Engineer: The target is a GrpB family protein from Spirosoma agri: MLTVFEGVALAIQHIGSTAVEGLSAKPIIDIAINIQTLPIDDDILNQLARCGYKERVNRLGPEQAVYVKGTEEMETHILHIIPVGNPDWHNKIRFRDHLRNHPASRTLYEQIKQELSRQYITDRGSYTKGKEPFIRQVLSINPG

The starting nanobody, numbered sequentially, is: EVQLVESGGGLVQAGGSLRLSCVASGITISDNILAWYRQPPGNERDWVATIFRDVGGYADSVKGRFTVSRDNAKNTLYLQMNSLEPEDTATYYCWDLQNEIWGQGTLVTVSS

Co-folded model of the target and the binder:
Amino acid sequence: MLTVFEGVALAIQHIGSTAVEGLSAKPIIDIAINIQTLPIDDDILNQLARCGYKERVNRLGPEQAVYVKGTEEMETHILHIIPVGNPDWHNKIRFRDHLRNHPASRTLYEQIKQELSRQYITDRGSYTKGKEPFIRQVLSINPG
Amino acid sequence: EVQLVESGGGLVQAGGSLRLSCVASGITISDNILAWYRQPPGNERDWVATIFRDVGGYADSVKGRFTVSRDNAKNTLYLQMNSLEPEDTATYYCWDLQNEIWGQGTLVTVSS
Repeated sequence: MLTVFEGVALAIQHIGSTAVEGLSAKPIIDIAINIQTLPIDDDILNQLARCGYKERVNRLGPEQAVYVKGTEEMETHILHIIPVGNPDWHNKIRFRDHLRNHPASRTLYEQIKQELSRQYITDRGSYTKGKEPFIRQVLSINPG
Repeated sequence: EVQLVESGGGLVQAGGSLRLSCVASGITISDNILAWYRQPPGNERDWVATIFRDVGGYADSVKGRFTVSRDNAKNTLYLQMNSLEPEDTATYYCWDLQNEIWGQGTLVTVSS
């Protein structure tokens, strides 16, 4: 699927809501790609562009690169390119795994997303920021 | 010492209502993910409801009949149970996800 990153990716993981069986979600595929360092080589950038990916700028988080395929109205794929040392790599995987293993958290997250979607129909920034408190609480759980 | 203490259980006729309480001590519950579970006699614990801040999620078997809520000033989680059925008979437990602790449980018996 992402042969573009062959030889540079340390790991590739399906993350986000579509990576959790039984969780209602928009059909957007989130992929996390662990790499040694940013920026991405120009060869890879050119191949991403040929596949219809565009960089999303104006990010509000730890340093990483985000590429989106599809239209603004109908995004289909989001690539999260996360360098070694950025904790978001482990955080995205831990959140996915928690939802996979805890039906109660999965159902609650689904309700949170439905409320945010209704409240912020066209405001992606507020929608995304509205999810952060729940995600933060899940990630604060100490593995005993 | 961290404790969760449930109360409000008892015997109630089918169609009746009960309100369960879970008082936390040794922790502040304000941003914790909290849940109610129940254990019917001779069965495993089943998830009932979960709450984070003001958003609740419910098992299909209790949707529309049960409401989970919280009062942060009293450090208390609630479960309002309406239209009770004999199948709701169980020991009810509260659960704090962050601290991975259970309460002692409170018995609810629904007679036909």

Analyst: All structures and binding outcomes here are computed rather than measured.

Engineer: What happens with the binder changes N to L at position 32 in CDR1 and Q to L at 98 in CDR3?

Analyst: Computed binding goes down. N32 has no stable contact, but Q98 rests on target I141 and hydrogen-bonds to the target's Q137 backbone, which leucine's side chain cannot do. Without a reliable pose, the cause stays uncertain.

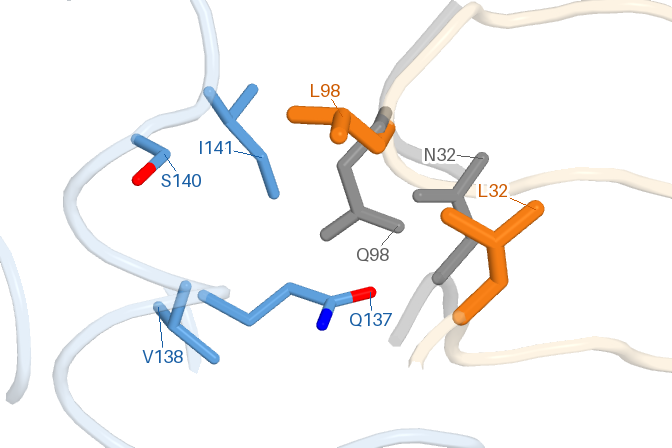
Changes to L at 32 and 98 near target Q137 and I141, with old side chains gray, new ones orange and target residues blue. In every panel, a dashed line is a polar contact in that particular model; the text follows the consensus of the predictions, so the two can differ.

Engineer: And V to T at 55 in CDR2, with Q to L at 98?

Analyst: This pair is predicted to impair binding. V55 lies against target L108, Q111 and I112, and threonine adds polarity there. The variant cannot be placed confidently, and neither change is isolated.

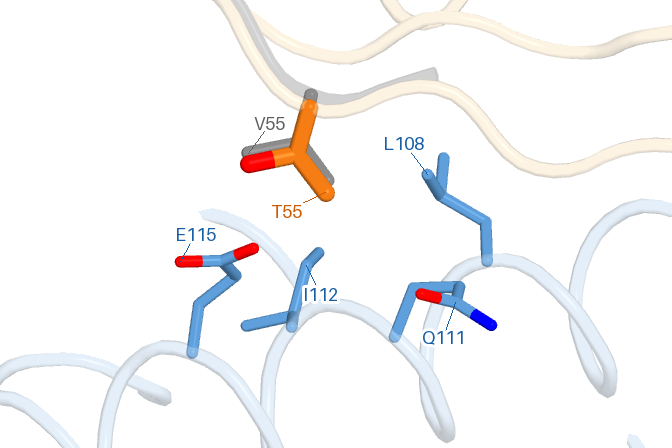
V to T at 55 beside target L108, Q111, I112 and E115.

Engineer: What about N to L at 32, G to A at 57 and Q to L at 98?

Analyst: Computed binding rises sharply, making this the running best. L32 grazes target Q137, and L98 meets target S140 and I141. Only A57, in CDR2, separates this from the first variant. Its methyl sits against target T107 and L108, which glycine only skims, so it probably fills a small gap.

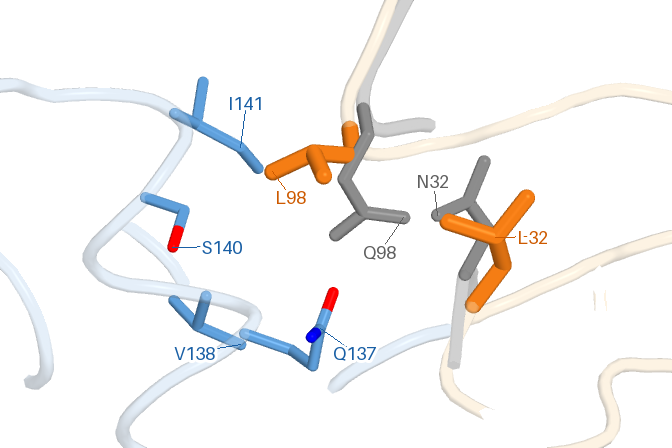
Changes to L at 32 and 98 near target Q137, S140 and I141.

Engineer: From there, I to R at 33 and L to H at 98?

Analyst: Predicted binding falls steeply, with no dependable pose. I33 in CDR1 normally covers target F134 and Q137. Both changes put polar groups where hydrocarbon meets the target, a plausible cost.

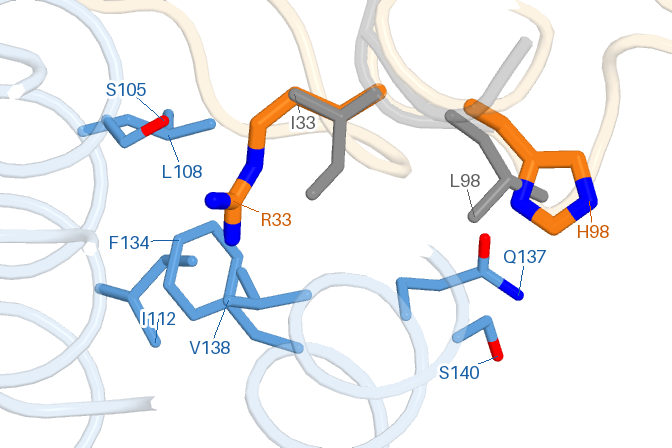
I to R at 33 and L to H at 98, overlaid on the earlier pose near target F134 and S140.

Engineer: D to H at 31, R to V at 53 and G to Y at 56?

Analyst: Computed binding goes far down. Position 31 keeps its backbone hydrogen bond to target Q137, and 56 stays peripheral. The shorter V53 loses target P133, while binder F52 trades target Q137 for I112. Those losses may contribute.

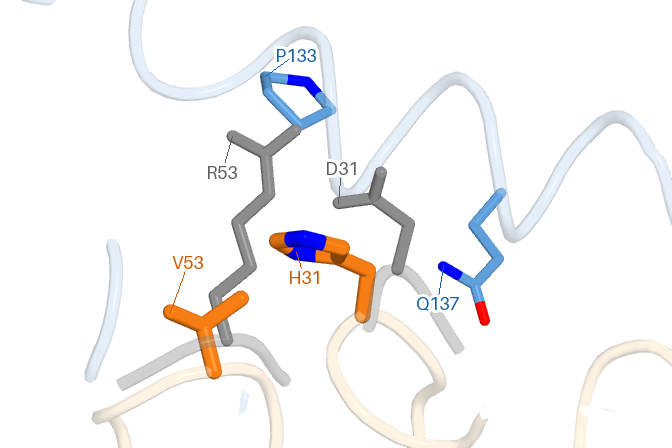
D to H at 31 and R to V at 53 near target P133 and Q137.

Engineer: How about F to M at 52 and V to L at 55?

Analyst: Predicted binding holds about level, so the running best stays. In a shifted pose, M52 retains target P133 and F134, while L55 leaves target L108 and Q111 and reaches L116. Binder A35 and Y37 pick up target L108 as A57 loses it, so gains may offset losses.

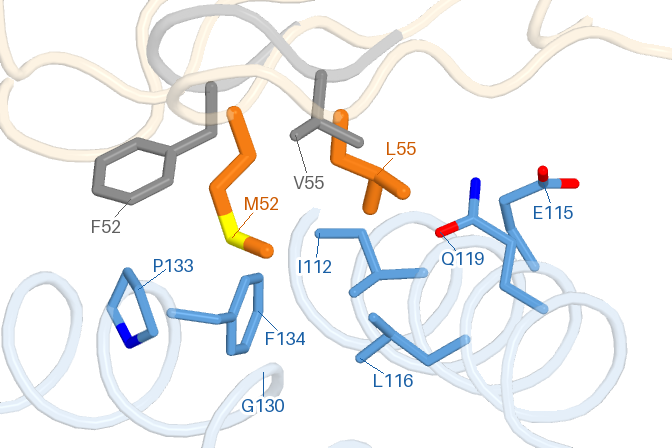
F to M at 52 and V to L at 55 near target I112 and F134, with the old binder overlaid on the new pose.

Engineer: I to S at 33 and R to S at 53?

Analyst: They are predicted to impair binding severely. No trustworthy pose emerges, but serine is probably too short to replace I33 against target F134, or R53 against target P133.

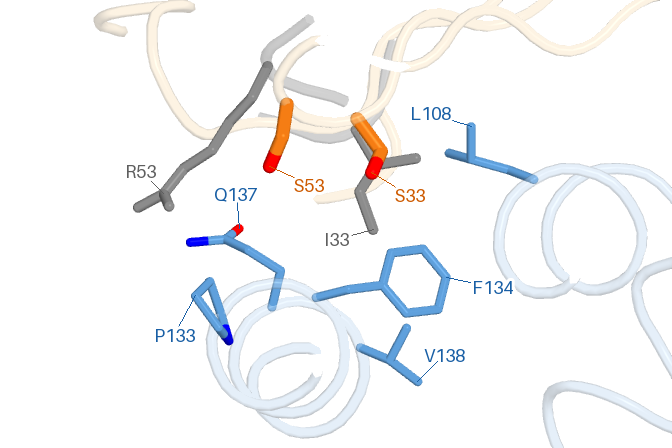
Changes to S at 33 and 53, overlaid on the earlier pose near target P133 and F134.

Engineer: T to F at 50, L to R at 97 and L to M at 98?

Analyst: Computed binding drops heavily. F50 keeps target L108 and adds A104, but in CDR3, R97 trades target H98 and I141 for V138, and M98 trades target S140 and I141 for Q137. Losing both leucines from the hydrophobic I141 may be costly.

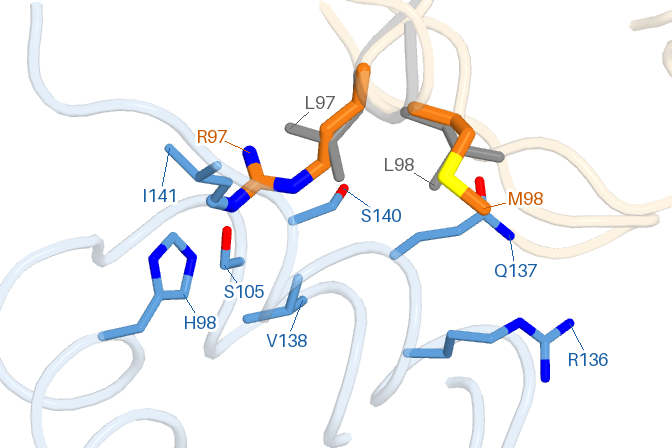
L to R at 97 and L to M at 98 near target V138 and I141, with the old binder overlaid on the new pose.

Engineer: L to H at 32 and G to T at 56?

Analyst: Computed binding goes up, and both carry forward. Before and after, these positions only brush the target, so the benefit may be indirect. The binder's I33 backbone gains a hydrogen bond to target Q137, and T50 gains one to the target's A104 backbone. Binder E100 takes over target I141 from L98.

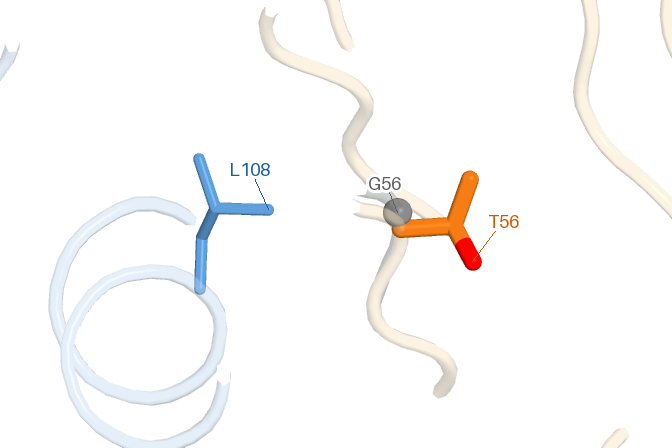
G to T at 56 beside target L108.

Engineer: F to M at 52, W to Q at 95 and L to W at 97?

Analyst: The predicted loss is large, and the pose uncertain. Tryptophan may crowd L97's place against target V138 and I141, while W95, with no stable target contact, may support the binder's loop. M52 is tolerated in an earlier variant, but blame cannot be assigned.

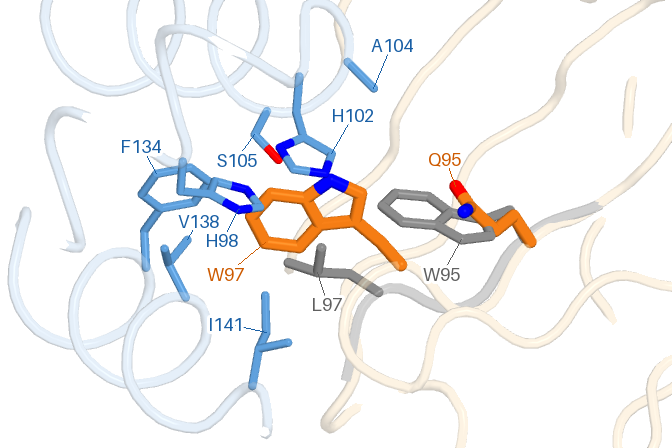
W to Q at 95 and L to W at 97, overlaid on the earlier pose near target V138 and I141.

Engineer: I to Q at 33, F to V at 52 and V to M at 55?

Analyst: Modelled binding plunges, leaving no credible pose. I33 and F52 both lean on target F134, so making one polar and the other smaller probably weakens a shared hydrophobic patch. M55's part is unclear.

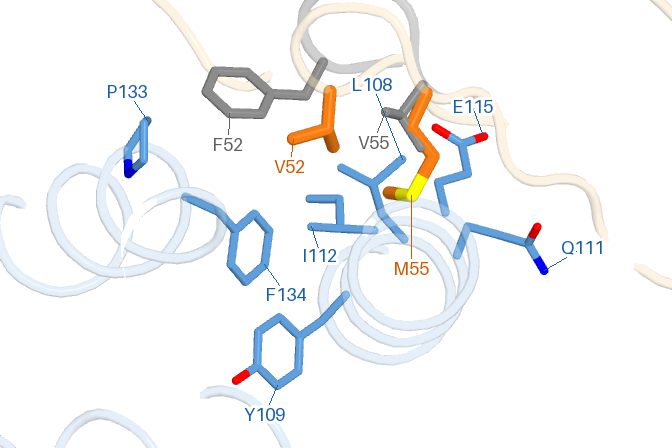
F to V at 52 and V to M at 55, overlaid on the earlier pose near target L108 and F134.

Engineer: I to K at 33 and I to V at 51?

Analyst: These are predicted to impair binding greatly. I51 hardly reaches target L108, so a charge at 33 beside target F134 is the likelier cause, though no reliable pose supports that.

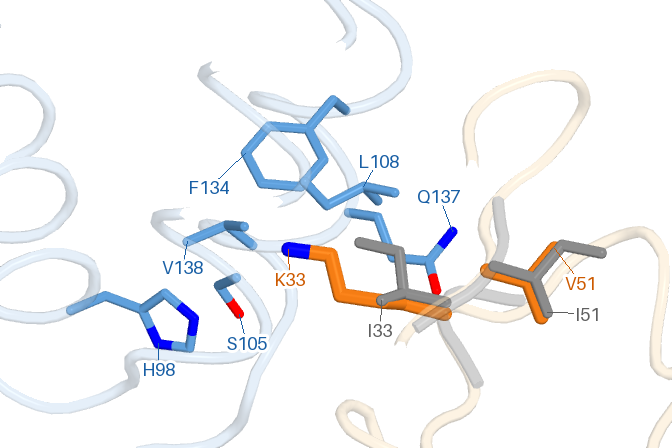
I to K at 33 and I to V at 51, overlaid on the earlier pose near target L108 and F134.

Engineer: F to G at 52, L to D at 97 and L to Y at 98?

Analyst: Computed binding goes far down, with the placement unresolved. Glycine removes the ring lying on target L108, P133 and F134, and aspartate would bring charge to target V138 and I141. Either could hurt, as could a bulkier Y98.

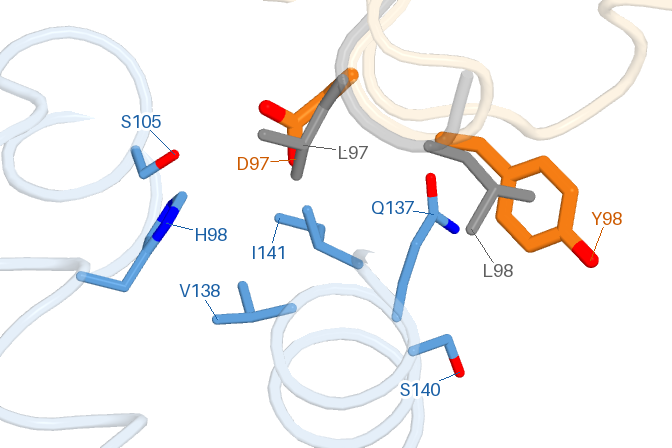
L to D at 97 and L to Y at 98, overlaid on the earlier pose near target Q137, V138 and I141.

Engineer: H to R at 32 and V to E at 55?

Analyst: A steep fall in binding is predicted. H32 is peripheral, whereas V55 contacts target L108, Q111, I112 and E115. Glutamate might repel E115, but there is no dependable pose to check.

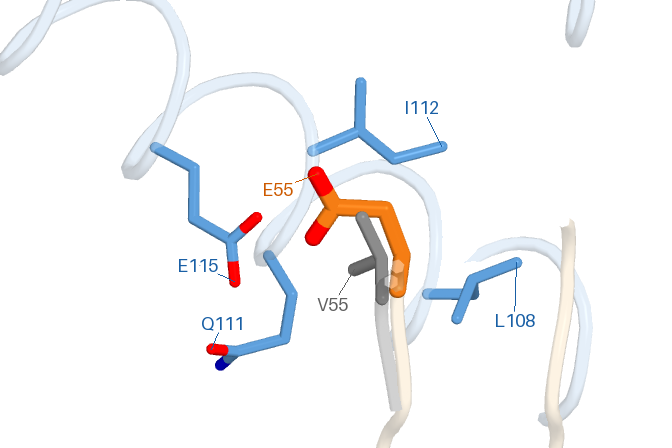
V to E at 55, overlaid on the earlier pose near target I112 and E115.

Engineer: D to F at 31, A to T at 57 and Y to S at 58?

Analyst: Computed binding drops sharply, without a clear pose. D31 bonds through its backbone and Y58 only skims target T107. Threonine may overfill A57's space against target T107 and L108, though it isn't tested alone.

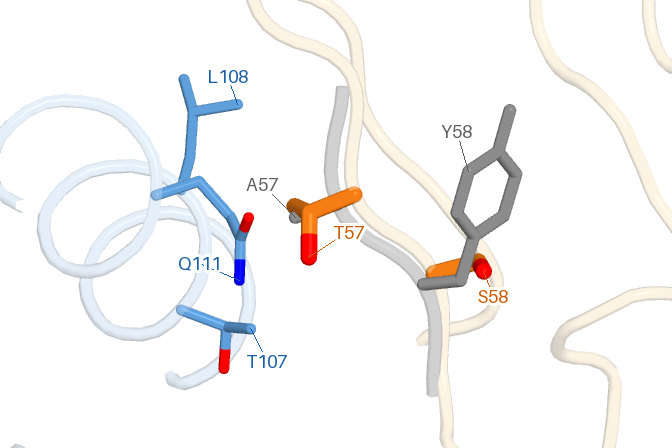
A to T at 57 and Y to S at 58, overlaid on the earlier pose near target T107 and L108.

Engineer: T to Y at 50, I to R at 51 and R to Y at 53?

Analyst: Predicted binding is much weaker, and the placement unreliable. Tyrosine probably cannot copy T50's hydrogen bond to target A104, R51 might disturb CDR2's fold, and R53's contact with target P133 is at risk.

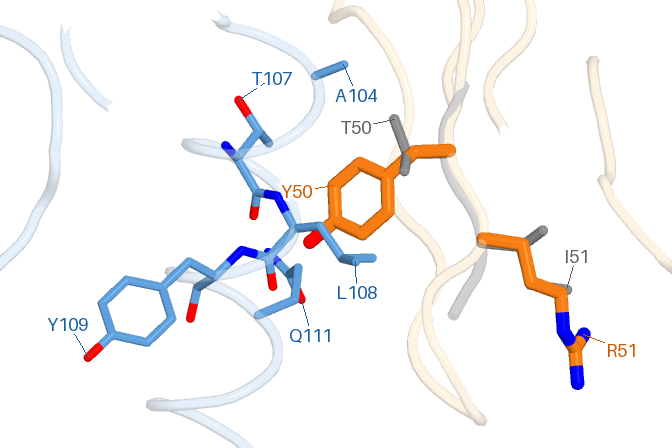
T to Y at 50 and I to R at 51, overlaid on the earlier pose near target A104 and L108.

Engineer: A to V at 35 and L to I at 98?

Analyst: Computed binding is essentially unchanged, so neither is kept. V35 newly reaches target A104, and I98 adds target S140 to Q137, yet the extra contact brings no evident gain.

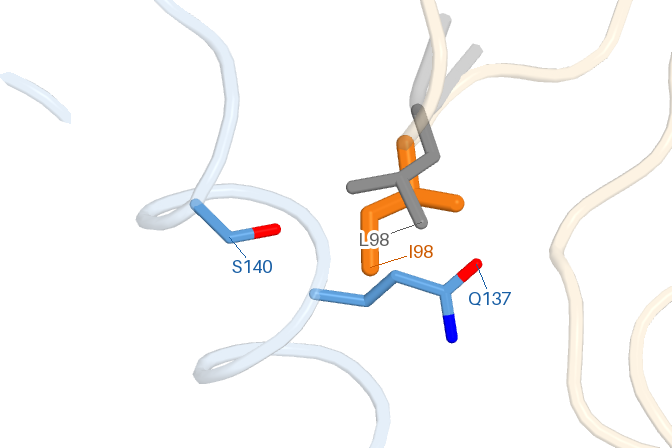
L to I at 98 beside target Q137 and S140.

Engineer: V to T at 55 and E to Q at 100?

Analyst: This pair is predicted to improve binding and becomes the running best. Threonine, shaped like valine, keeps the same contacts and adds a hydrogen bond to target E115, while Q100 in CDR3 eases off target I141. That bond may help, but T55 also appears in the unfavorable second variant, so context or Q100 may matter.

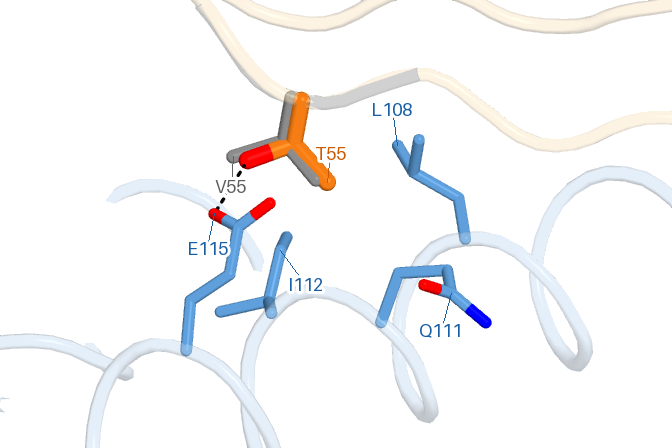
V to T at 55 beside target L108, Q111, I112 and E115.

Engineer: Which design is best overall?

Analyst: That last variant, carrying H32, T55, T56, A57, L98 and Q100, with computed binding far above the start: EVQLVESGGGLVQAGGSLRLSCVASGITISDHILAWYRQPPGNERDWVATIFRDTTAYADSVKGRFTVSRDNAKNTLYLQMNSLEPEDTATYYCWDLLNQIWGQGTLVTVSS

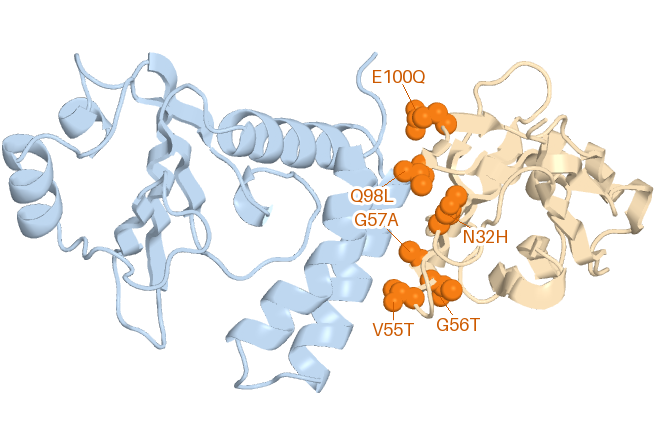
The final complex, with the target pale blue, the binder pale orange and side chains differing from the start as orange spheres.

Engineer: What does this target want from a binder?

Analyst: The predictions favor hydrophobic cover for its helical surface: binder I33 and F52 on target F134, L97 on target I141, and leucine or isoleucine at 98 near target Q137 and S140. Alanine at 57, against target T107 and L108, is the best-supported single gain. Around these, framework W47 meets target A104, T50 meets target L108 and R53 meets target P133. Hydrogen bonds run from the backbone at 31 and 33 to target Q137, and from T55 to target E115.

The predictions disfavor polar or charged residues at 33, charge or great bulk at 97, small residues at 52, aromatics at 50, glutamate at 55 and replacing R53, although each of those warnings comes from changes made in combination.